Interviewer: The target is an ATPase from Bacillales, with this sequence: MVDVFTEITINCPREQVSEYAANPDKAPEWYVNINSAEWQTPKPLQVGSKIAFKANFLGRQLAYVYEVTEFSPGHKLVMRTANGPFPMETTYTWDSGGSSRTTRMTLRNKGNPAGFSMIFSPFMSLMMKRANQKDLNKVKLIMETRL

The starting minibinder is: SIEEVKEFTRVFFELLRKLIRVYKKLLKAYKKAGPNSKKGKKLKKQLKELVQAIIDLILMYYEFLVDEANN

Predicted structure:
């Protein structure tokens, strides 16, 4: 099993951070490995929304379809996919970072690799942690330099 | 960082050694079973999947090193 948790404090109000980070159209701006997002269901974002992401995985461009399974605007977003390298569930949360002008953003990726990929789950977890930390740093940079 | 490189390298070689050990065992079983048997055809599929897993592990480590060198 892979279960990677990352977090960051962003000097930007929660509503602004969550509105940006929860928007699938913005994912390519801050995710290191996502090239594009294509809506498969009508806007706006809601439980049941499906978004096809094109991402780089080990030098290959892959497409995953994520489905929103939980959405509390400004607070939480949960998405799940059955395809990609293996089944994954991605959870975002946004909380006060200690003031109304700061945000604590978290990102949790859970997955269950199968077959021989199970053997290198620890290495995969290390790589994912590194990538997710860079992703969150990018959100921080974007949010903190907009003004 | 130097500590991240040490950690990634240690884990990488440990996992690679384990995967190569499995590969050698499956290859030996495949040669015994013969390529046209039911067992041999199953083992051939498993060997292909294992080779891909080894390649994926090597590529992940390579990408980590390139990223460290560029940052």
């Amino acid at each position: 099993m892979v279960d990677v948790f990352t977090e960051i404090t962003i000097n930007c109000p929660r509503e602004q951070v969550s509105e940006y980070a929860a928007n699938p159209d913005k994912a390519p701006e801050w995710y290191v490995n996502i090239n594009s997002a294509e809506w498969q269901t009508p806007k706006p974002l809601q439980v049941g929304s499906k978004i096809a992401f094109k991402a780089n995985f080990l030098g290959r461009q892959l497409a995953y379809v994520y489905e929103v399974t939980e959405f509390s605007p400004g607070h939480k977003l949960v998405m799940r996919t059955a395809n990609g390298p293996f089944p994954m569930e991605t959870t975002y949360t946004w909380d006060s970072g200690g003031s109304s002008r700061t945000t604590r953003m978290t990102l949790r990726n859970k997955g269950n690799p199968a077959g021989f990929s199970m053997i290198f789950s620890p290495f995969m977890s290390l790589m994912m942690k590194r990538a997710n930390q860079k992703d969150l740093n990018k959100v921080k940079l974007i949010m903190e330099t907009r003004l | 960082s130097i500590e991240e490189v040490k950690e990634f390298t240690r884990v990488f070689f440990e996992l690679l050694r384990k995967l190569i050990r499995v590969y050698k065992k499956l290859l030996k079983a495949y040669k015994k079973a013969g390529p046209n048997s039911k067992k041999g055809k199953k083992l051939k599929k498993q060997l292909k999947e294992l080779v891909q897993a080894i390649i994926d592990l090597i590529l992940m480590y390579y990408e980590f090193l390139v990223d460290e060198a560029n940052n």

All structures and binding effects here are computed, not measured.

The first design puts Leu50Val + Val51Ile + Asp56Ile into the binder. How does it fare?

Designer: Predicted affinity increases, and it becomes the reference. Val50 keeps the contact with target Phe116, while position 51 stays off the interface. Asp56 touches target Leu58 and forms a salt bridge with target Arg60; Ile56 trades both for target Phe120. Covering that ring may help, but no single substitution can be credited.

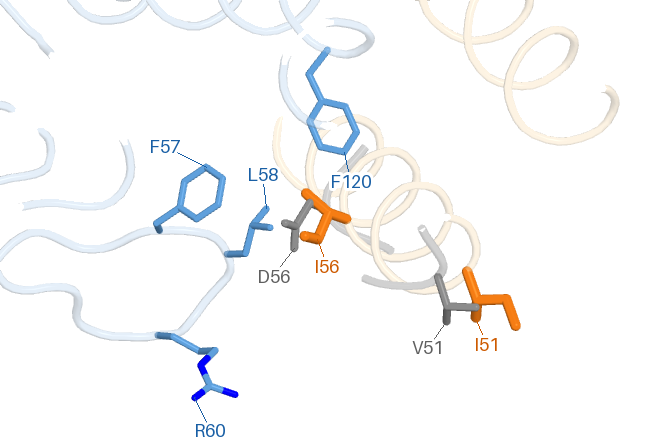
Asp56Ile and Val51Ile are shown with target Phe57, Leu58, Arg60 and Phe120, with old side chains gray, new ones orange and target residues blue. These views use one predicted model apiece and draw its polar contacts as dashes; the text goes by what most predictions agree on, which may be fewer bonds.

Interviewer: What about Phe8Val + Leu15Ile + Ile56Asp?

Designer: That comes out ahead in the prediction and is the new reference. Val8 keeps target Phe123 and Met127 but gives up Leu126. Ile15 reaches target Pro122 as well as Ile119, and the restored Asp56 returns to target Leu58. Binder Val22 and Leu26 now meet target Phe116, so the gain may reflect a shift in overall fit.

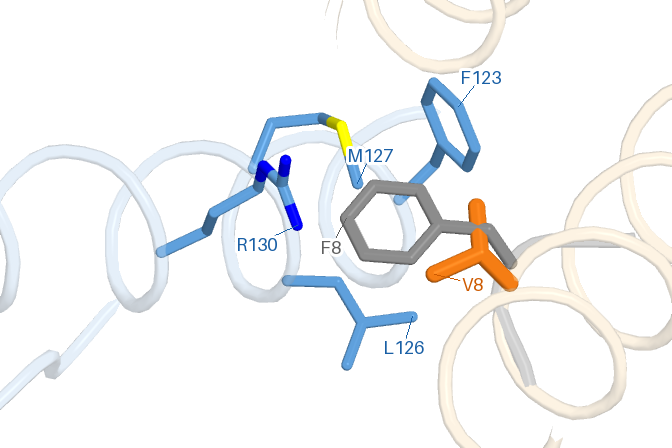
Phe8Val is shown with target Phe123, Leu126, Met127 and Arg130.

Interviewer: And Glu49Asp + Leu57Val + Tyr61Phe?

Designer: It is expected to be a much weaker binder, so the reference stays. Each position keeps its target partners: Phe116 for Asp49, Phe120 and Phe123 for Val57, and Phe123 for Phe61. Elsewhere, binder Asp56 and Met60 lose target Leu58 as other contacts form. Trimming these side chains together may loosen the fit, though the contacts single out no cause.

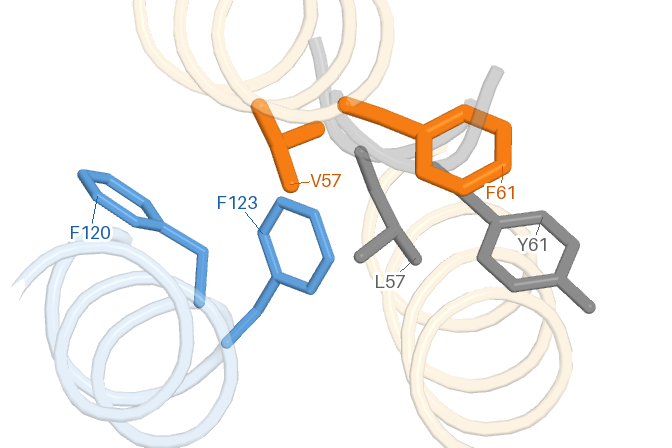
Leu57Val and Tyr61Phe appear with target Phe120 and Phe123.

Interviewer: What does Glu4Leu do?

Designer: Predicted affinity decreases sharply, and Glu4 is retained. The glutamate forms a salt bridge with target Arg130, whereas leucine has no charge and only grazes it. The lost charge pair is the likely cause, although several other contacts also shift.

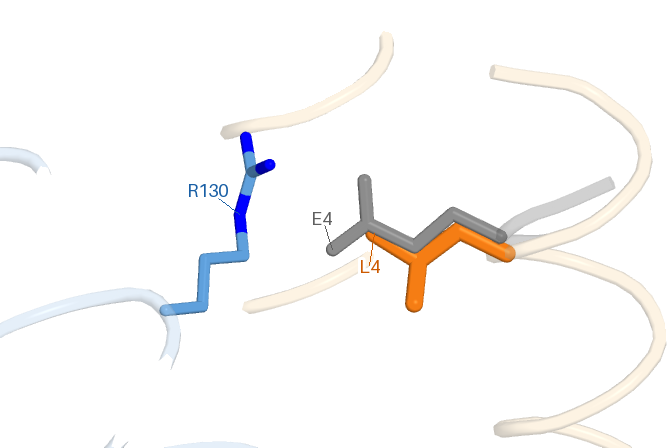
Glu4Leu is drawn with target Arg130.

Interviewer: How about Ile15Ser?

Designer: It is strongly favored by the calculation and becomes the reference. Ile15 lies against target Ile119 and Pro122, while Ser15 meets Phe120 instead, and binder Ala53 gains contact with target Phe116. Perhaps a branched hydrophobic side chain here hinders the seating of the helices, but the contacts do not fully explain so large a gain.

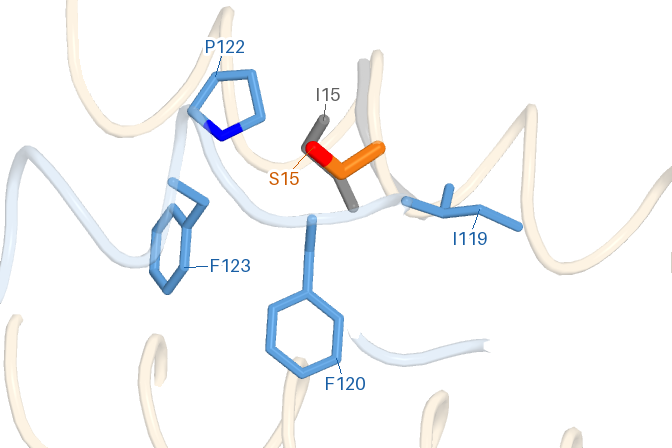
Ile15Ser is shown with target Ile119, Phe120, Pro122 and Phe123.

Interviewer: What happens with Glu63Leu?

Designer: It is predicted to be neutral and is not kept. Glu63 has no steady partner on the target, and leucine reaches target Leu58. That added hydrophobic contact apparently contributes little.

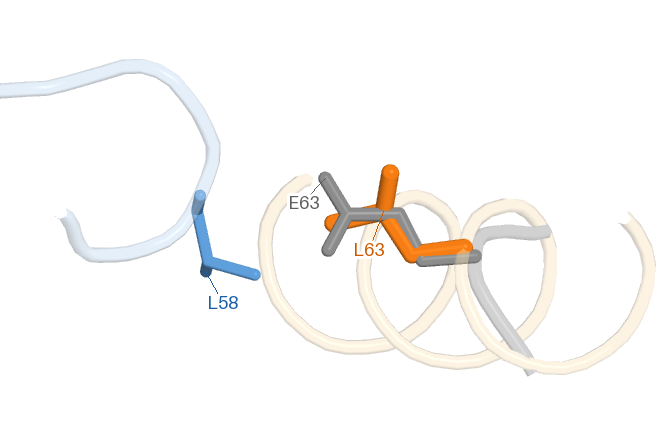
Glu63Leu appears with target Leu58.

Interviewer: And Gln46Phe?

Designer: Predicted affinity is about the same, so Gln46 stays. Both side chains rest against target Phe116. Several binder residues already surround that ring, which may leave little for an aromatic neighbor to add.

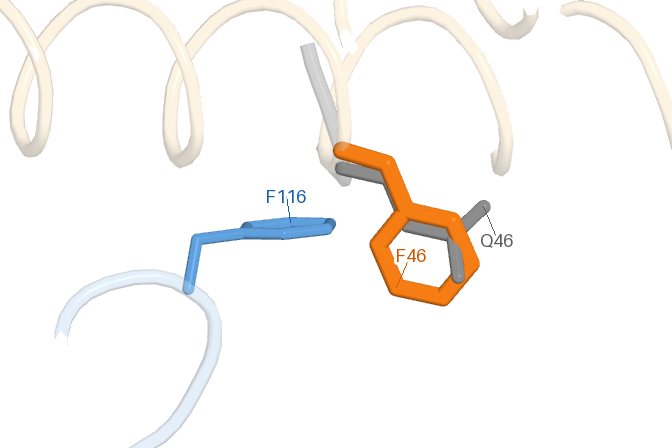
Gln46Phe is drawn with target Phe116.

Interviewer: How does Ser15Gln + Val50Thr + Glu68Val compare?

Designer: It comes out far behind in the prediction and is dropped. Gln15 keeps target Phe120 and adds Pro122, but the more polar Thr50 hardly reaches target Phe116. Val68 loses the glutamate's salt bridge to target Arg130 and most of the contact. Either loss could matter, and the glutamine's effect cannot be separated from them.

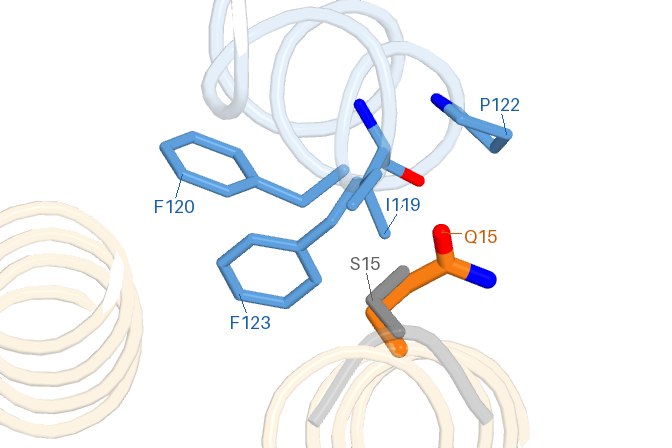
Ser15Gln is shown with target Ile119, Phe120, Pro122 and Phe123.

Interviewer: What about Glu14Lys + Val50Ile + Leu57His?

Designer: The calculation puts it level with the reference, which stands. Position 14 has no steady target contact with either charge, and Ile50 still meets target Phe116. His57 lies against target Phe120 and Phe123 as leucine does, so its flat ring may be an adequate replacement despite its polarity.

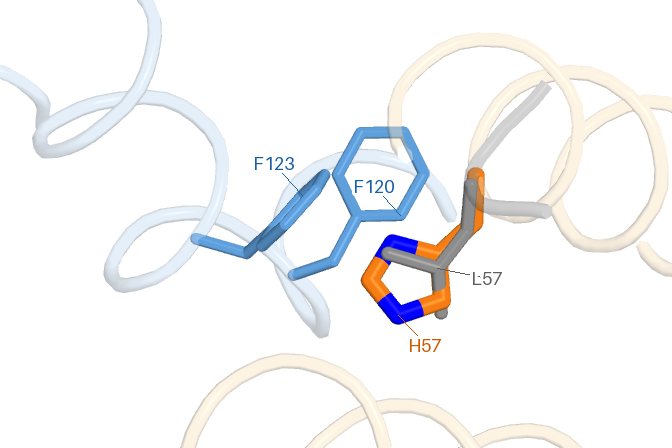
Leu57His appears with target Phe120 and Phe123.

Interviewer: What does Asp56Glu do?

Designer: Predicted affinity is essentially unchanged, and Asp56 remains. The longer acid leaves target Leu58 and forms a hydrogen bond with target Ser117. The exchange seems to be roughly even.

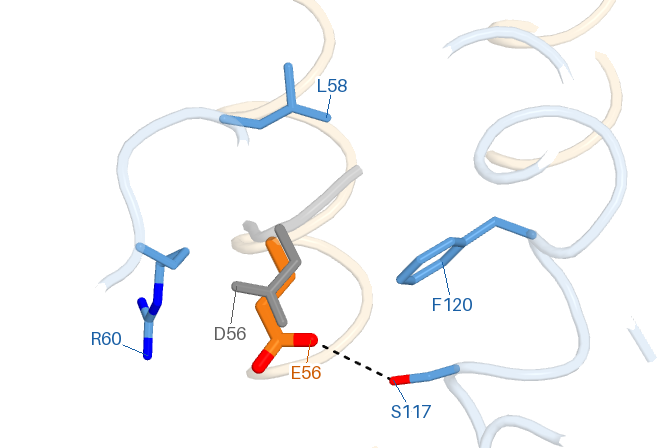
Asp56Glu is drawn with target Leu58, Arg60, Ser117 and Phe120.

Interviewer: And Gln52Trp + Ala53Tyr + Met60Phe?

Designer: This design is disfavored by the calculation and set aside. Position 52 goes from no steady contact to brushing target Arg60. Tyr53 extends beyond target Phe116 to Ser117 and Phe120. Binder Phe60 keeps target Phe120 and Phe123 but exchanges target Leu58 for Phe57 and Met124. Meanwhile, binder Ser15 moves from target Phe120 to a hydrogen bond with the Ile119 backbone. The added bulk may disturb the existing fit.

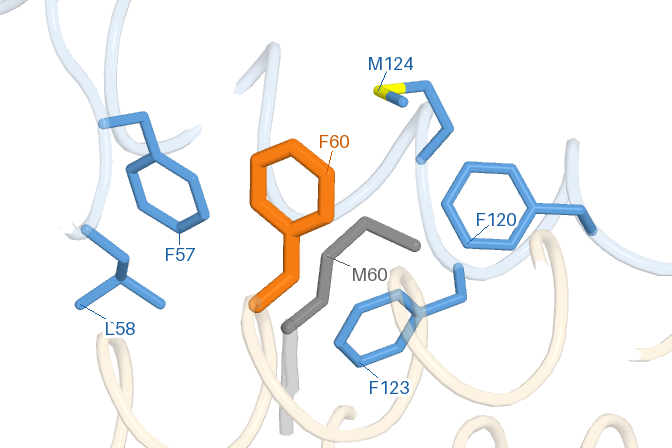
Met60Phe is shown with target Phe57, Leu58, Phe120, Phe123 and Met124.

Interviewer: How does Val8His + Ser15Ile + Ala29Glu fare?

Designer: It is predicted to be strongly deleterious, so none of it is kept. His8 holds target Phe123 but swaps Met127 for Leu126, and position 29 stays off the interface. Ile15 touches target Ile119, Pro122 and Phe123 in addition to Phe120. Even so, it is a likely contributor to the decline, since it reverses a substitution strongly favored on its own.

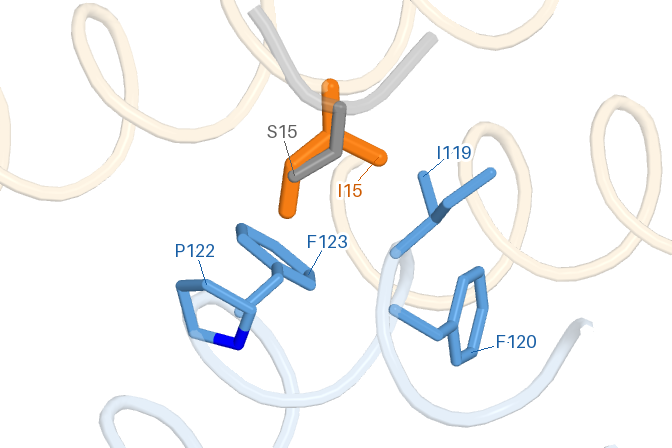
Ser15Ile appears with target Ile119, Phe120, Pro122 and Phe123.

Interviewer: What about Val50Gln + Gln52Gly + Ala53Gln?

Designer: A weaker binder is expected, and the reference holds. Gln53 keeps target Phe116 and adds a hydrogen bond to the Ser117 backbone, but binder positions 22, 26 and 50 all lose Phe116. Uncovering that ring may outweigh the new bond. Position 52 still has no steady target contact, though glycine could destabilize its helix.

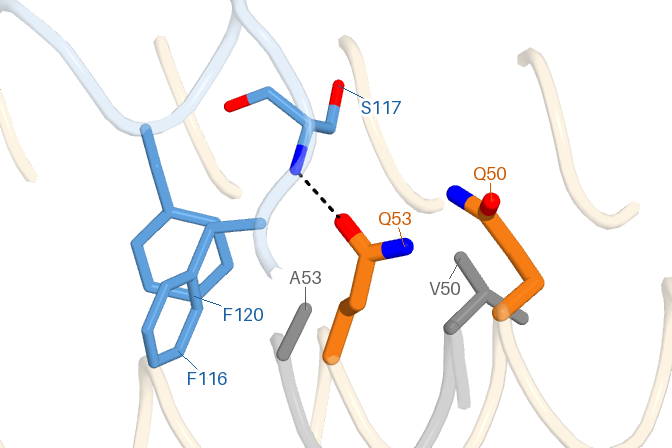
Ala53Gln and Val50Gln are drawn with target Phe116, Ser117 and Phe120.

Interviewer: And Gln46Asp + Tyr61Leu + Glu63Asn?

Designer: It comes out about even in the prediction and is not adopted. Asp46 still meets target Phe116, Leu61 still meets target Phe123, and Asn63 gains only a glancing contact with target Leu58. This suggests that position 61 can do without an aromatic ring.

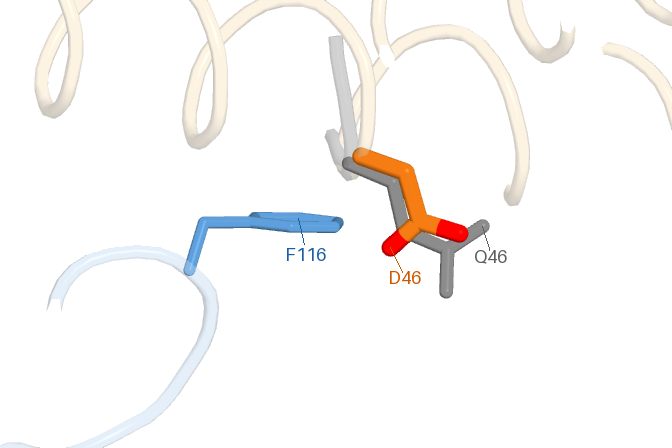
Gln46Asp is shown with target Phe116.

Interviewer: What happens with Phe64Leu?

Designer: Predicted affinity decreases, so Phe64 stays. Leucine touches the same target residues, Met127 and Arg130. However, binder Glu4 loses its salt bridge to Arg130, and binder Val8 loses Met127. The larger ring may hold those target side chains where other binder residues can reach them.

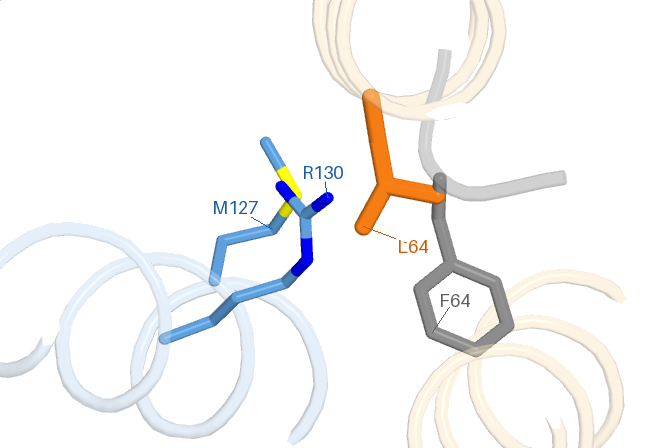
Phe64Leu appears with target Met127 and Arg130.

Interviewer: How about Ser15Arg + Lys18Leu + Leu26Phe?

Designer: The combination is predicted to be neutral, leaving the reference in place. Arg15 keeps target Phe120, adds Pro122 and forms a hydrogen bond with the Ile119 backbone. Leu18 largely loses the lysine's contact with target Ile119, and Phe26 stays on target Phe116. A long polar side chain can apparently fit at position 15, at least alongside these substitutions.

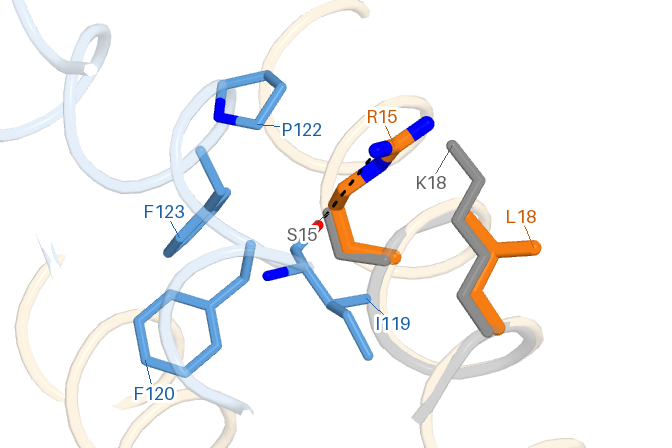
Ser15Arg and Lys18Leu are drawn with target Ile119, Phe120, Pro122 and Phe123.

Interviewer: Which design is best overall?

Designer: The reference established by Ile15Ser. It differs from the start by Phe8Val + Leu15Ser + Leu50Val + Val51Ile, has a confidently predicted interface, and is expected to be a much stronger binder.

Its sequence is: SIEEVKEVTRVFFESLRKLIRVYKKLLKAYKKAGPNSKKGKKLKKQLKEVIQAIIDLILMYYEFLVDEANN

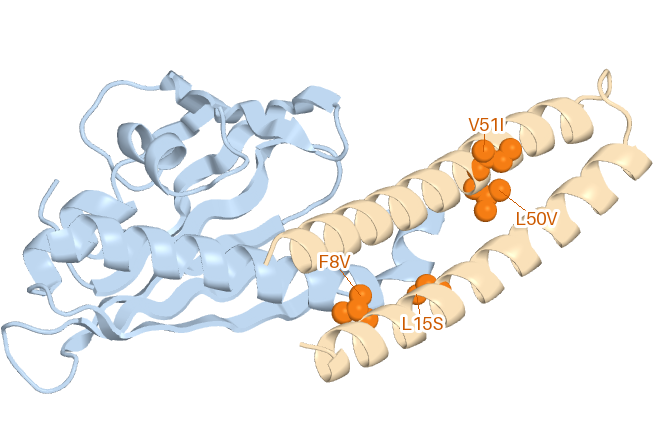
The whole final complex has the target in pale blue and the binder in pale orange, with side chains that differ from the start as orange spheres.

Interviewer: So what does this target want from a binder?

Designer: The predictions favor mostly hydrophobic cover for the target's helical face from Phe116 to Met127. Binder Leu19, Val22, Leu26, Val50 and Ala53 surround target Phe116, while binder Val8, Val11, Phe12, Leu57, Met60 and Tyr61 gather around target Phe123. They also favor acids at the interface's basic end, where binder Glu4, Asp67 and Glu68 pair with target Arg130, and Asp67 with target Lys134 too.

The clearest evidence comes from single substitutions in the binder: glutamate over leucine at 4, phenylalanine over leucine at 64, and serine over isoleucine at 15. Positions 46 and 63 tolerate varied side chains, and 56 accepts either acid.

The predictions argue against removing the acids around target Arg130. More tentatively, because those substitutions come in groups, they disfavor a polar residue at binder position 50, trimming 49, 57 and 61 together, and placing aromatics at 52, 53 and 60 together. Extra contacts alone do not reliably raise predicted affinity.